# Substitutions in a minibinder against an Aequorivita lipocalin-like protein

An arginine stands out in this site, a positive charge on a strand surrounded by hydrophobic and acidic residues. It belongs to the target, a lipocalin-like domain-containing protein from Aequorivita.

Target sequence: MKKLMSILFIAVFFASCSSDDDNDAVESSIVGAWTLKEANVENPMDINGDGTADPNFMNEVPCFVGTLSFTGDGIYAQTFSNLIVEEVNGEISVECDGTVASTGTYSLNGDQLTVTTTGPDPTTETRTIDLNGNTLKGSIQLGDFGNVELVYNRN

Starting minibinder, 65 residues: QRRRYYIYFFFPQAIILLEPDVNTEEEFEKEYEEIKKEYPDYDIELLTFPGEDGDVYILKLTEKQ

Folding the sequences together gives this model.
Amino acid sequence: MKKLMSILFIAVFFASCSSDDDNDAVESSIVGAWTLKEANVENPMDINGDGTADPNFMNEVPCFVGTLSFTGDGIYAQTFSNLIVEEVNGEISVECDGTVASTGTYSLNGDQLTVTTTGPDPTTETRTIDLNGNTLKGSIQLGDFGNVELVYNRN
Amino acid sequence: QRRRYYIYFFFPQAIILLEPDVNTEEEFEKEYEEIKKEYPDYDIELLTFPGEDGDVYILKLTEKQ
Repeated sequence: MKKLMSILFIAVFFASCSSDDDNDAVESSIVGAWTLKEANVENPMDINGDGTADPNFMNEVPCFVGTLSFTGDGIYAQTFSNLIVEEVNGEISVECDGTVASTGTYSLNGDQLTVTTTGPDPTTETRTIDLNGNTLKGSIQLGDFGNVELVYNRN
Repeated sequence: QRRRYYIYFFFPQAIILLEPDVNTEEEFEKEYEEIKKEYPDYDIELLTFPGEDGDVYILKLTEKQ
């Protein structure tokens, strides 16, 4: 039995308050709290066994949930379900394994969101988002599911 | 063929840890080459951990910039 006994380390979030952001560049319309409502995958799979490969991953895996929040002074925070995916002879199963919370700083220049995460392996990523009133959309790549469009609604 | 993925979300990216079910170095090398072909848009880093019956190989996939 070659199982890795709970030693998998993901960049653990580290709560930190930073004041080195540029408040003058932050668009106030992203400020606030947001809840994930849709996760639309490029390559749908029938995970819950209902005979339909639903493009909205949250219908296939109801425990997959997430939040984002952005402050006016350039702090972001998020929570997301962690996923364990098993693939056995082409059959896929998915379960959630708790949640992770992480923080960082952000800036928004037009539709370009830049996020710098905190933690043992900090990263800075810039992505194009679609911010339209009470809807925030962004995309990530998720292995065999392909591009995933994440749709958040303002709380 | 069996694979296990651990997926951690740090919007705007995800980190994927892939654990292939292989028992020999030869099996691992074959699986690694297959994974590189399946995920050409990912940076793949090999992580090795000690296990009960020898080393456990984990492939860390992150989206190429």

Structures and outcomes alike are computed, not measured, with effects on binding inferred from the modelled interfaces.

In the starting model, the binder's first strand pairs with the target backbone from L83 to N89. The following loop, binder residues 9 to 13, reaches across hydrophobic target residues to that arginine, R127. Every substitution is in the binder, and each trial starts from, and is compared with, the best design so far.

Trial 1. Y5F/Y6R/P12F changes two tyrosines and a proline. Y5 touches target V85 and hydrogen-bonds to E87, Y6 rests on target I84, and P12 meets target V115, E125 and R127. Predicted affinity is about the same, and nothing is kept. R6 forms a salt bridge with target D97, and the pose shifts so that F12 takes over target G138 and L150 from binder F11. The new ring may largely trade one set of contacts for another.

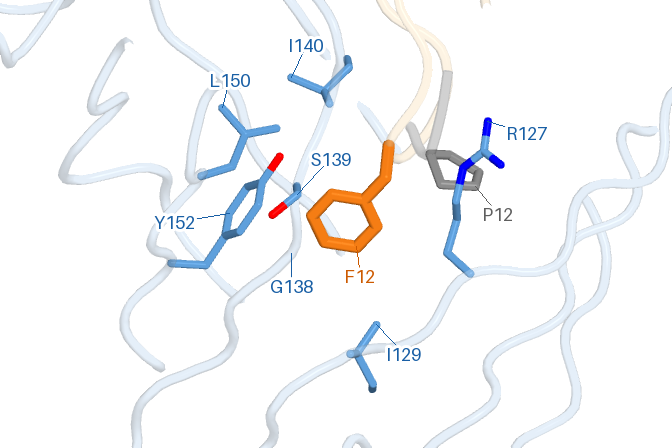
P12F near target R127, I129, L150 and Y152, with the old side chain gray, the new one orange and target residues blue. Only one of the repeated predictions is pictured each time, with dashes for its possible hydrogen bonds; the text counts only contacts that most of the models share.

Trial 2. Q13G/E63D alters loop residue Q13, which hydrogen-bonds to target T123 and touches E125, and fourth-strand E63, which forms a salt bridge with target R127. Computed binding goes down, so both are dropped. D63 keeps the bridge, but G13 only grazes target I140. Losing the glutamine side chain is a plausible cause, though it is not isolated.

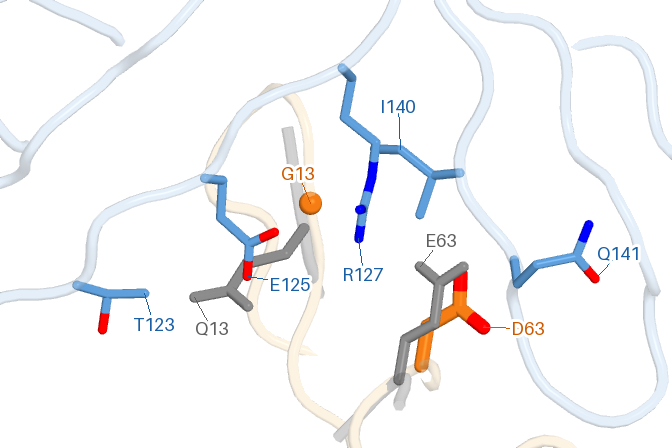
E63D and Q13G with target T123, E125, R127 and Q141.

Trial 3. R3F/E19I/I58V spans three strands: R3 pairs with the backbone of target E87, E19 brushes target K2 to L4, and I58 lies against target L4. Predicted affinity decreases sharply, and the variant is discarded. It cannot be placed reliably on the target, so there are no contacts to explain the loss.

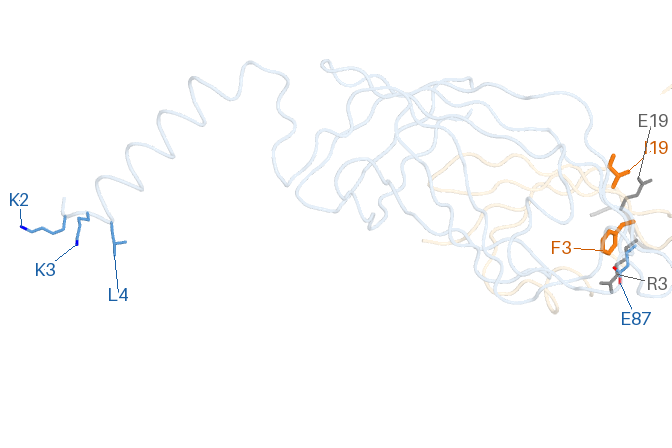
R3F and E19I with target K2, K3, L4 and E87.

Trial 4. I7E/D55S replaces first-strand I7, which pairs with the backbone of target L83 and touches L142, and fourth-strand D55, which skims target K2. The variant is predicted to bind far more weakly and is set aside. No dependable complex emerges. A carboxylate among leucines would shed water without finding a partner, making I7E the likelier cause.

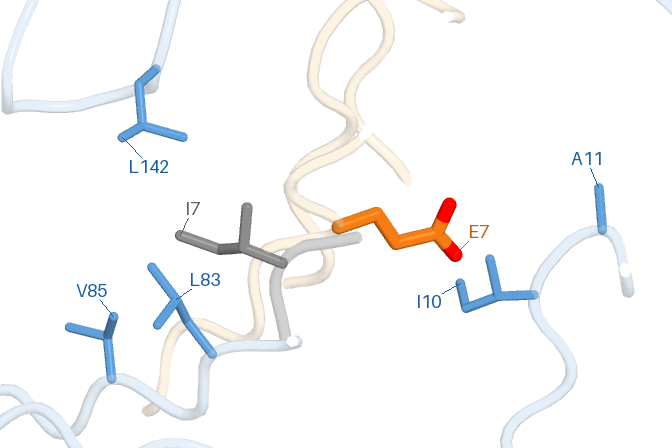
I7E, laid onto the earlier design's pose, near target L83, V85 and L142.

Trial 5. Y6L/F10Y changes the rings resting on target I84 and S102, respectively. The pair is predicted to diminish binding and is not kept. Both contacts survive, and L6 also reaches target I7, but binder R4 and Y5 lose their polar links to target E86 and E87. The paired strand may sit less well.

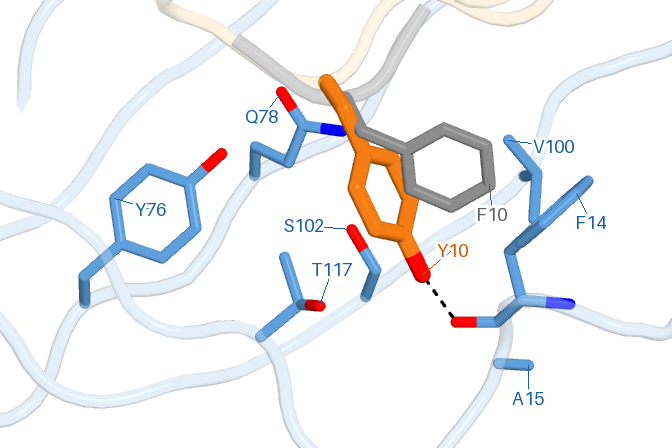
F10Y with target Y76, Q78, V100 and S102.

Trial 6. I7L/E63Q reshapes the side chain touching target L142 and neutralizes the partner of target R127. Predicted affinity decreases, leaving the starting design in place. L7 adds side-chain contact with target L83 and V85, while Q63 stays against target Q141 without the salt bridge. The lost charge pair may outweigh the added packing, or the strand may prefer beta-branched isoleucine.

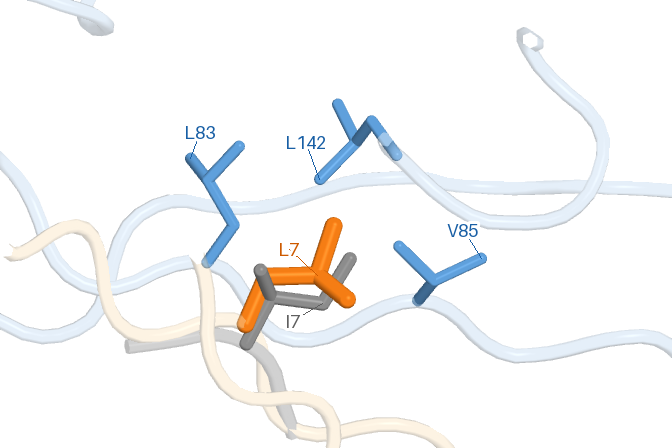
I7L among target L83, V85 and L142.

Trial 7. F11M/I16T replaces loop residue F11, nestled among target L68, F80, G138, L150 and Y152, and second-strand I16, which touches target L142. Computed binding goes down steeply, and neither is kept. The binder's placement becomes uncertain. Flexible methionine may fill the hydrophobic pocket less well than a ring, although the more polar threonine could contribute.

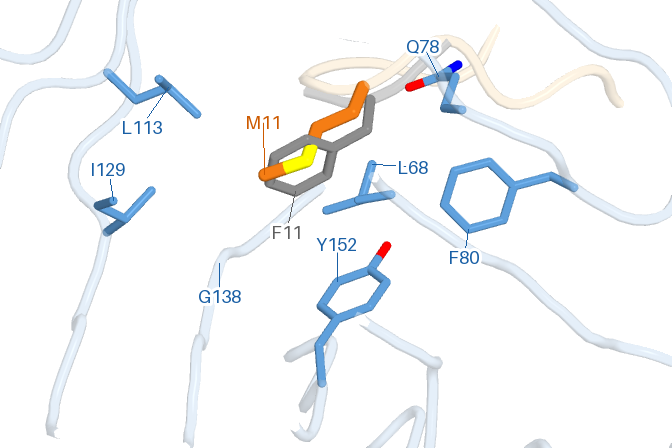
F11M with target L68, F80, L113 and Y152.

Trial 8. Y5F/D55E removes the hydroxyl that bonds to target E87 and lengthens the acid that skims target K2. Predicted affinity increases, and this becomes the best design so far. F5 keeps its backbone pairing and packing with target V85, while E55 has no lasting partner. Other contacts disappear, including the salt bridge from binder K60 to target D121, so the contacts do not explain the gain.

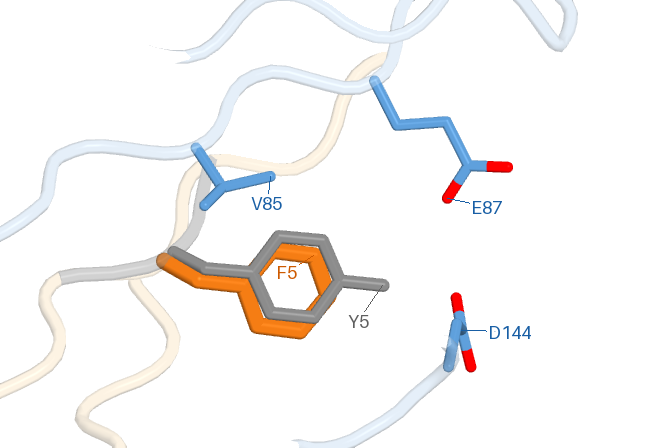
Y5F with target V85, E87 and D144.

Trial 9. F10L/Y39R changes two loop residues: F10 now lies across target V100 and S102, and Y39 touches target G143 and hydrogen-bonds to D144. The pair is predicted to diminish binding greatly and is dropped. L10 hardly reaches the target, R39 loses target D144, and the binder loop loses backbone hydrogen bonds to target Y76 and Q78. Either ring may help seat the binder.

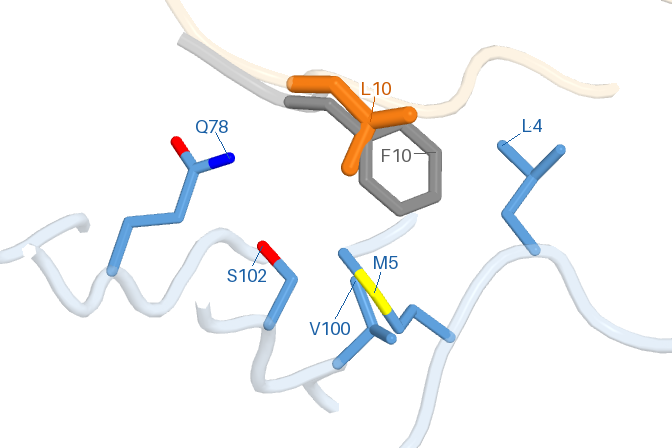
F10L near target Q78, V100 and S102.

Trial 10. In R2L/F10L/Q65R, the old R2 forms a salt bridge with target E86 and touches V88, F10 covers target V100 and S102, and terminal Q65 hydrogen-bonds to target E125. Predicted affinity decreases markedly, and none is retained. L2 and L10 make only glancing contact, while R65 pairs with target E125 but approaches positively charged R127. Both F10L variants lose the hydrogen bond from binder F11's backbone to target Y76, suggesting that leucine supports the loop poorly.

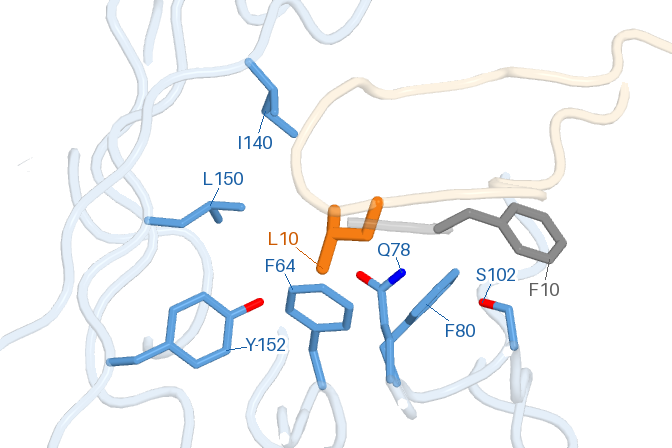
F10L with target F64, Q78, F80 and S102.

Trial 11. F9P/Q13R alters both ends of the loop. F9 touches target F64, F80, L83 and L142, while Q13 hydrogen-bonds to target T123 and lies against E125. The pair is predicted to boost binding, and both are carried forward. P9 keeps target F64 and F80, and R13 forms a salt bridge with target E125. A stiffer loop, the new charge pair, or both may repay the lost hydrophobic contact.

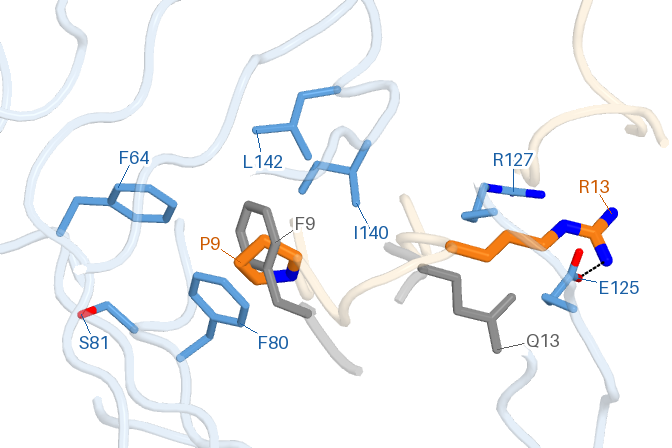
F9P and Q13R, with the old binder laid onto the new pose, near target F64, F80, E125 and R127.

Trial 12. E19Q/D21E/V22I changes E19, which grazes target L4, and two loop residues with no regular target contact. Computed binding is essentially unchanged, so the best design so far stands. None of the new side chains engages the target consistently, probably explaining the indifference.

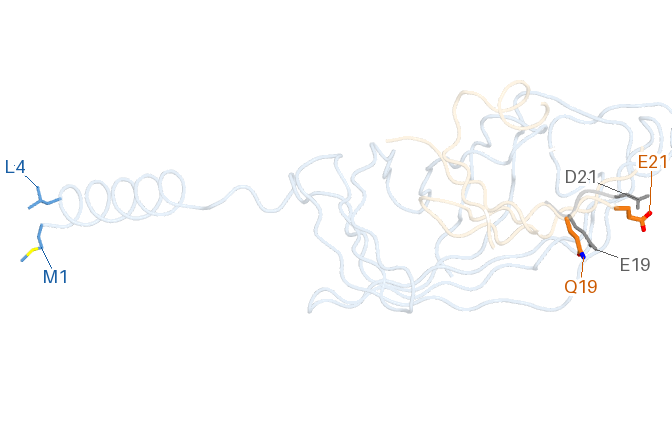
E19Q and D21E with target M1 and L4.

Trial 13. R3F/F49W replaces R3, backbone-paired with target E87, and third-strand F49, which now has no persistent target contact. The variant is predicted to bind much more weakly and is discarded. Its pose is unresolved, as with the earlier R3F variant. Arginine may suit this acidic stretch of the target, though neither trial isolates it.

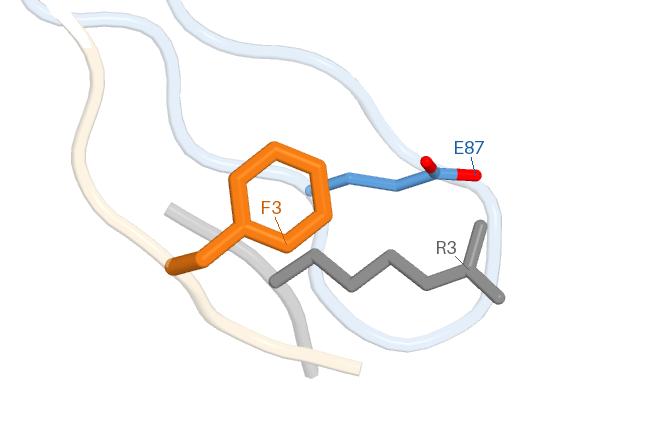
R3F beside target E87.

Trial 14. In R4L/F10Y/L17F, the old R4 touches target I84 and forms a salt bridge with E86, F10 meets target Q78, V100 and S102, and second-strand L17 has no regular partner. Computed binding goes up, and all three join the best design so far. L4 lies against target E86, Y10 covers target V100 and S102, and F17 remains unengaged. These contacts do not account for the gain. F10Y also appears in trial 5's predicted loss, so accompanying substitutions or background seem to matter.

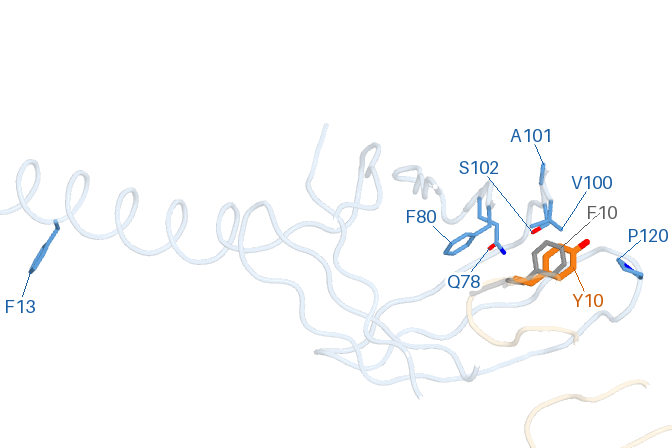
F10Y near target Q78, F80, V100 and S102.

Trial 15. R2K/Q65R changes the salt-bridge partner of target E86 and the glutamine hydrogen-bonded to target E125. Predicted affinity holds about level, and neither is adopted. K2 preserves the bridge and R65 makes one with target E125, but binder R13 now sits near target R127. That repulsion may offset the added attraction.

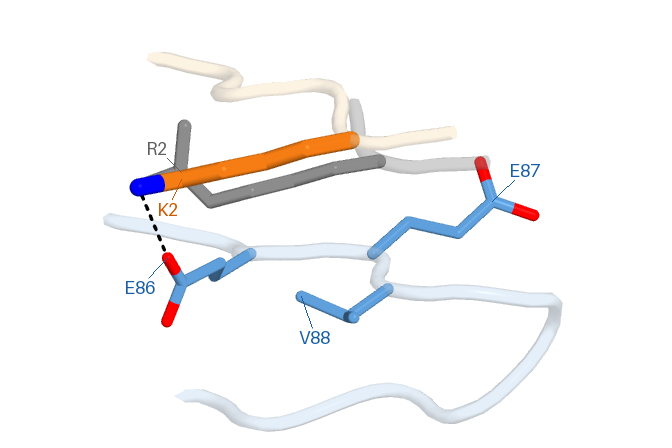
R2K with target E86, E87 and V88.

Trial 16. I7L/P12L/R13V replaces I7, backbone-paired with target L83; P12, against target V115, E125 and R127; and R13, charge-paired with target E125. The set is predicted to diminish binding severely and is dropped. Both leucines add hydrophobic contacts, with L12 reaching target L113, but V13 cannot form the salt bridge. Extra packing apparently fails to make up for the lost charge or altered backbone preferences.

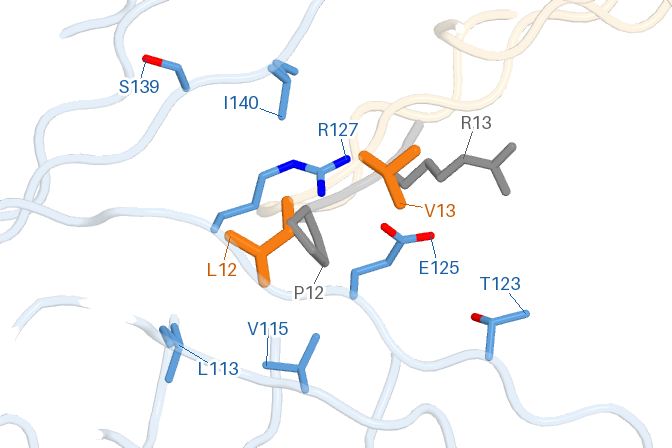
P12L and R13V with target L113, V115, E125 and R127.

Trial 17. F5W/P9F/Y10F enlarges the ring on target V85 and reverts two loop residues: P9, against target F64, F80 and S81, and Y10, against target V100 and S102. Computed binding goes down a long way, so none is kept. W5 and F10 hold the same partners and F9 regains broad hydrophobic contact, yet binder R13 loses its salt bridge to target E125. Proline may help organize the loop, though tryptophan's bulk or the missing hydroxyl could also matter.

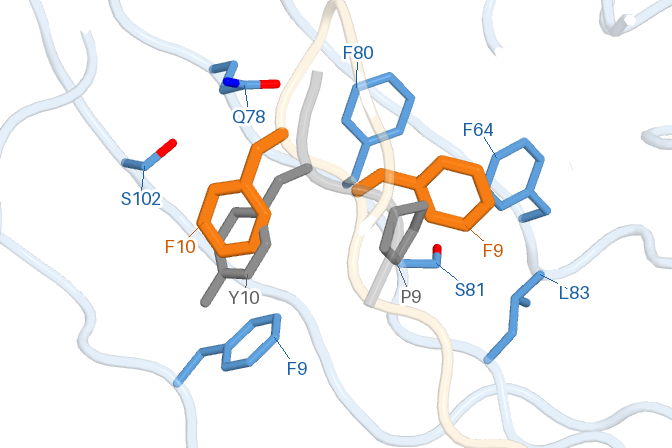
P9F and Y10F with target F64, F80, L83 and S102.

Trial 18. Y8L/Y10R replaces the tyrosine ending the first strand, which touches target N82 and V100, and the loop tyrosine over target V100 and S102. The variant is predicted to bind far more weakly and is set aside. No trustworthy pose remains to inspect. Removing both rings may strip the cover from hydrophobic target V100.

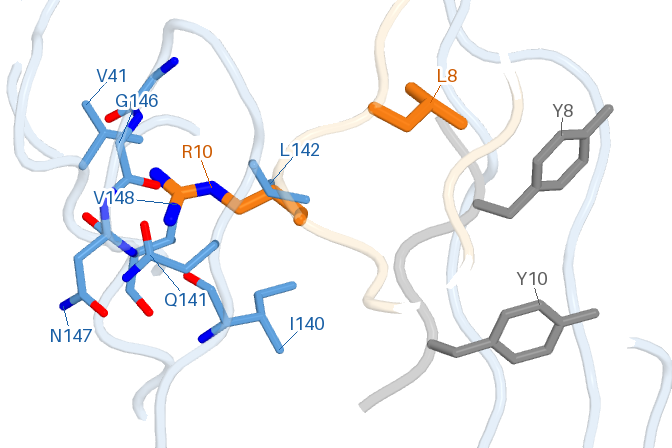
Y8L and Y10R, laid onto the earlier design's pose, with target I140, Q141, L142 and F145.

The overall best design comes from trial 14 and carries R4L/Y5F/F9P/F10Y/Q13R/L17F/D55E. It is predicted to bind far more tightly than the start, with a confidently modelled interface.

Final sequence: QRRLFYIYPYFPRAIIFLEPDVNTEEEFEKEYEEIKKEYPDYDIELLTFPGEDGEVYILKLTEKQ

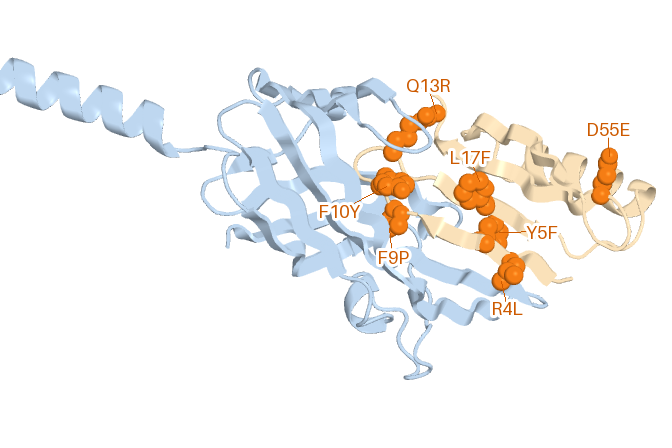
The whole final complex, with the target pale blue, the binder pale orange and side chains that differ from the start as orange spheres.

The predictions favor a binder whose first strand pairs with target L83 to N89, with positive side chains at binder positions 2 and 3 near target E86 and E87, phenylalanine at 5, isoleucine at 7 and tyrosine at 8. In the binder's loop, they favor prolines at 9 and 12, an aromatic ring at 10 over target V100 and S102, phenylalanine at 11 in the hydrophobic pocket, and arginine at 13 facing target E125. Farther along, binder Y39 hydrogen-bonds to target D144, and binder E63 pairs with target R127.

The predictions disfavor phenylalanine at binder position 3, an acid at 7, nonaromatic residues at 8, 10, 11 or 39, glycine or valine at 13, and shortening or neutralizing E63. Because the substitutions come in groups, each preference is an inference. Taken together, they favor preserving the loop's shape and charge pairing over simply adding hydrophobic bulk.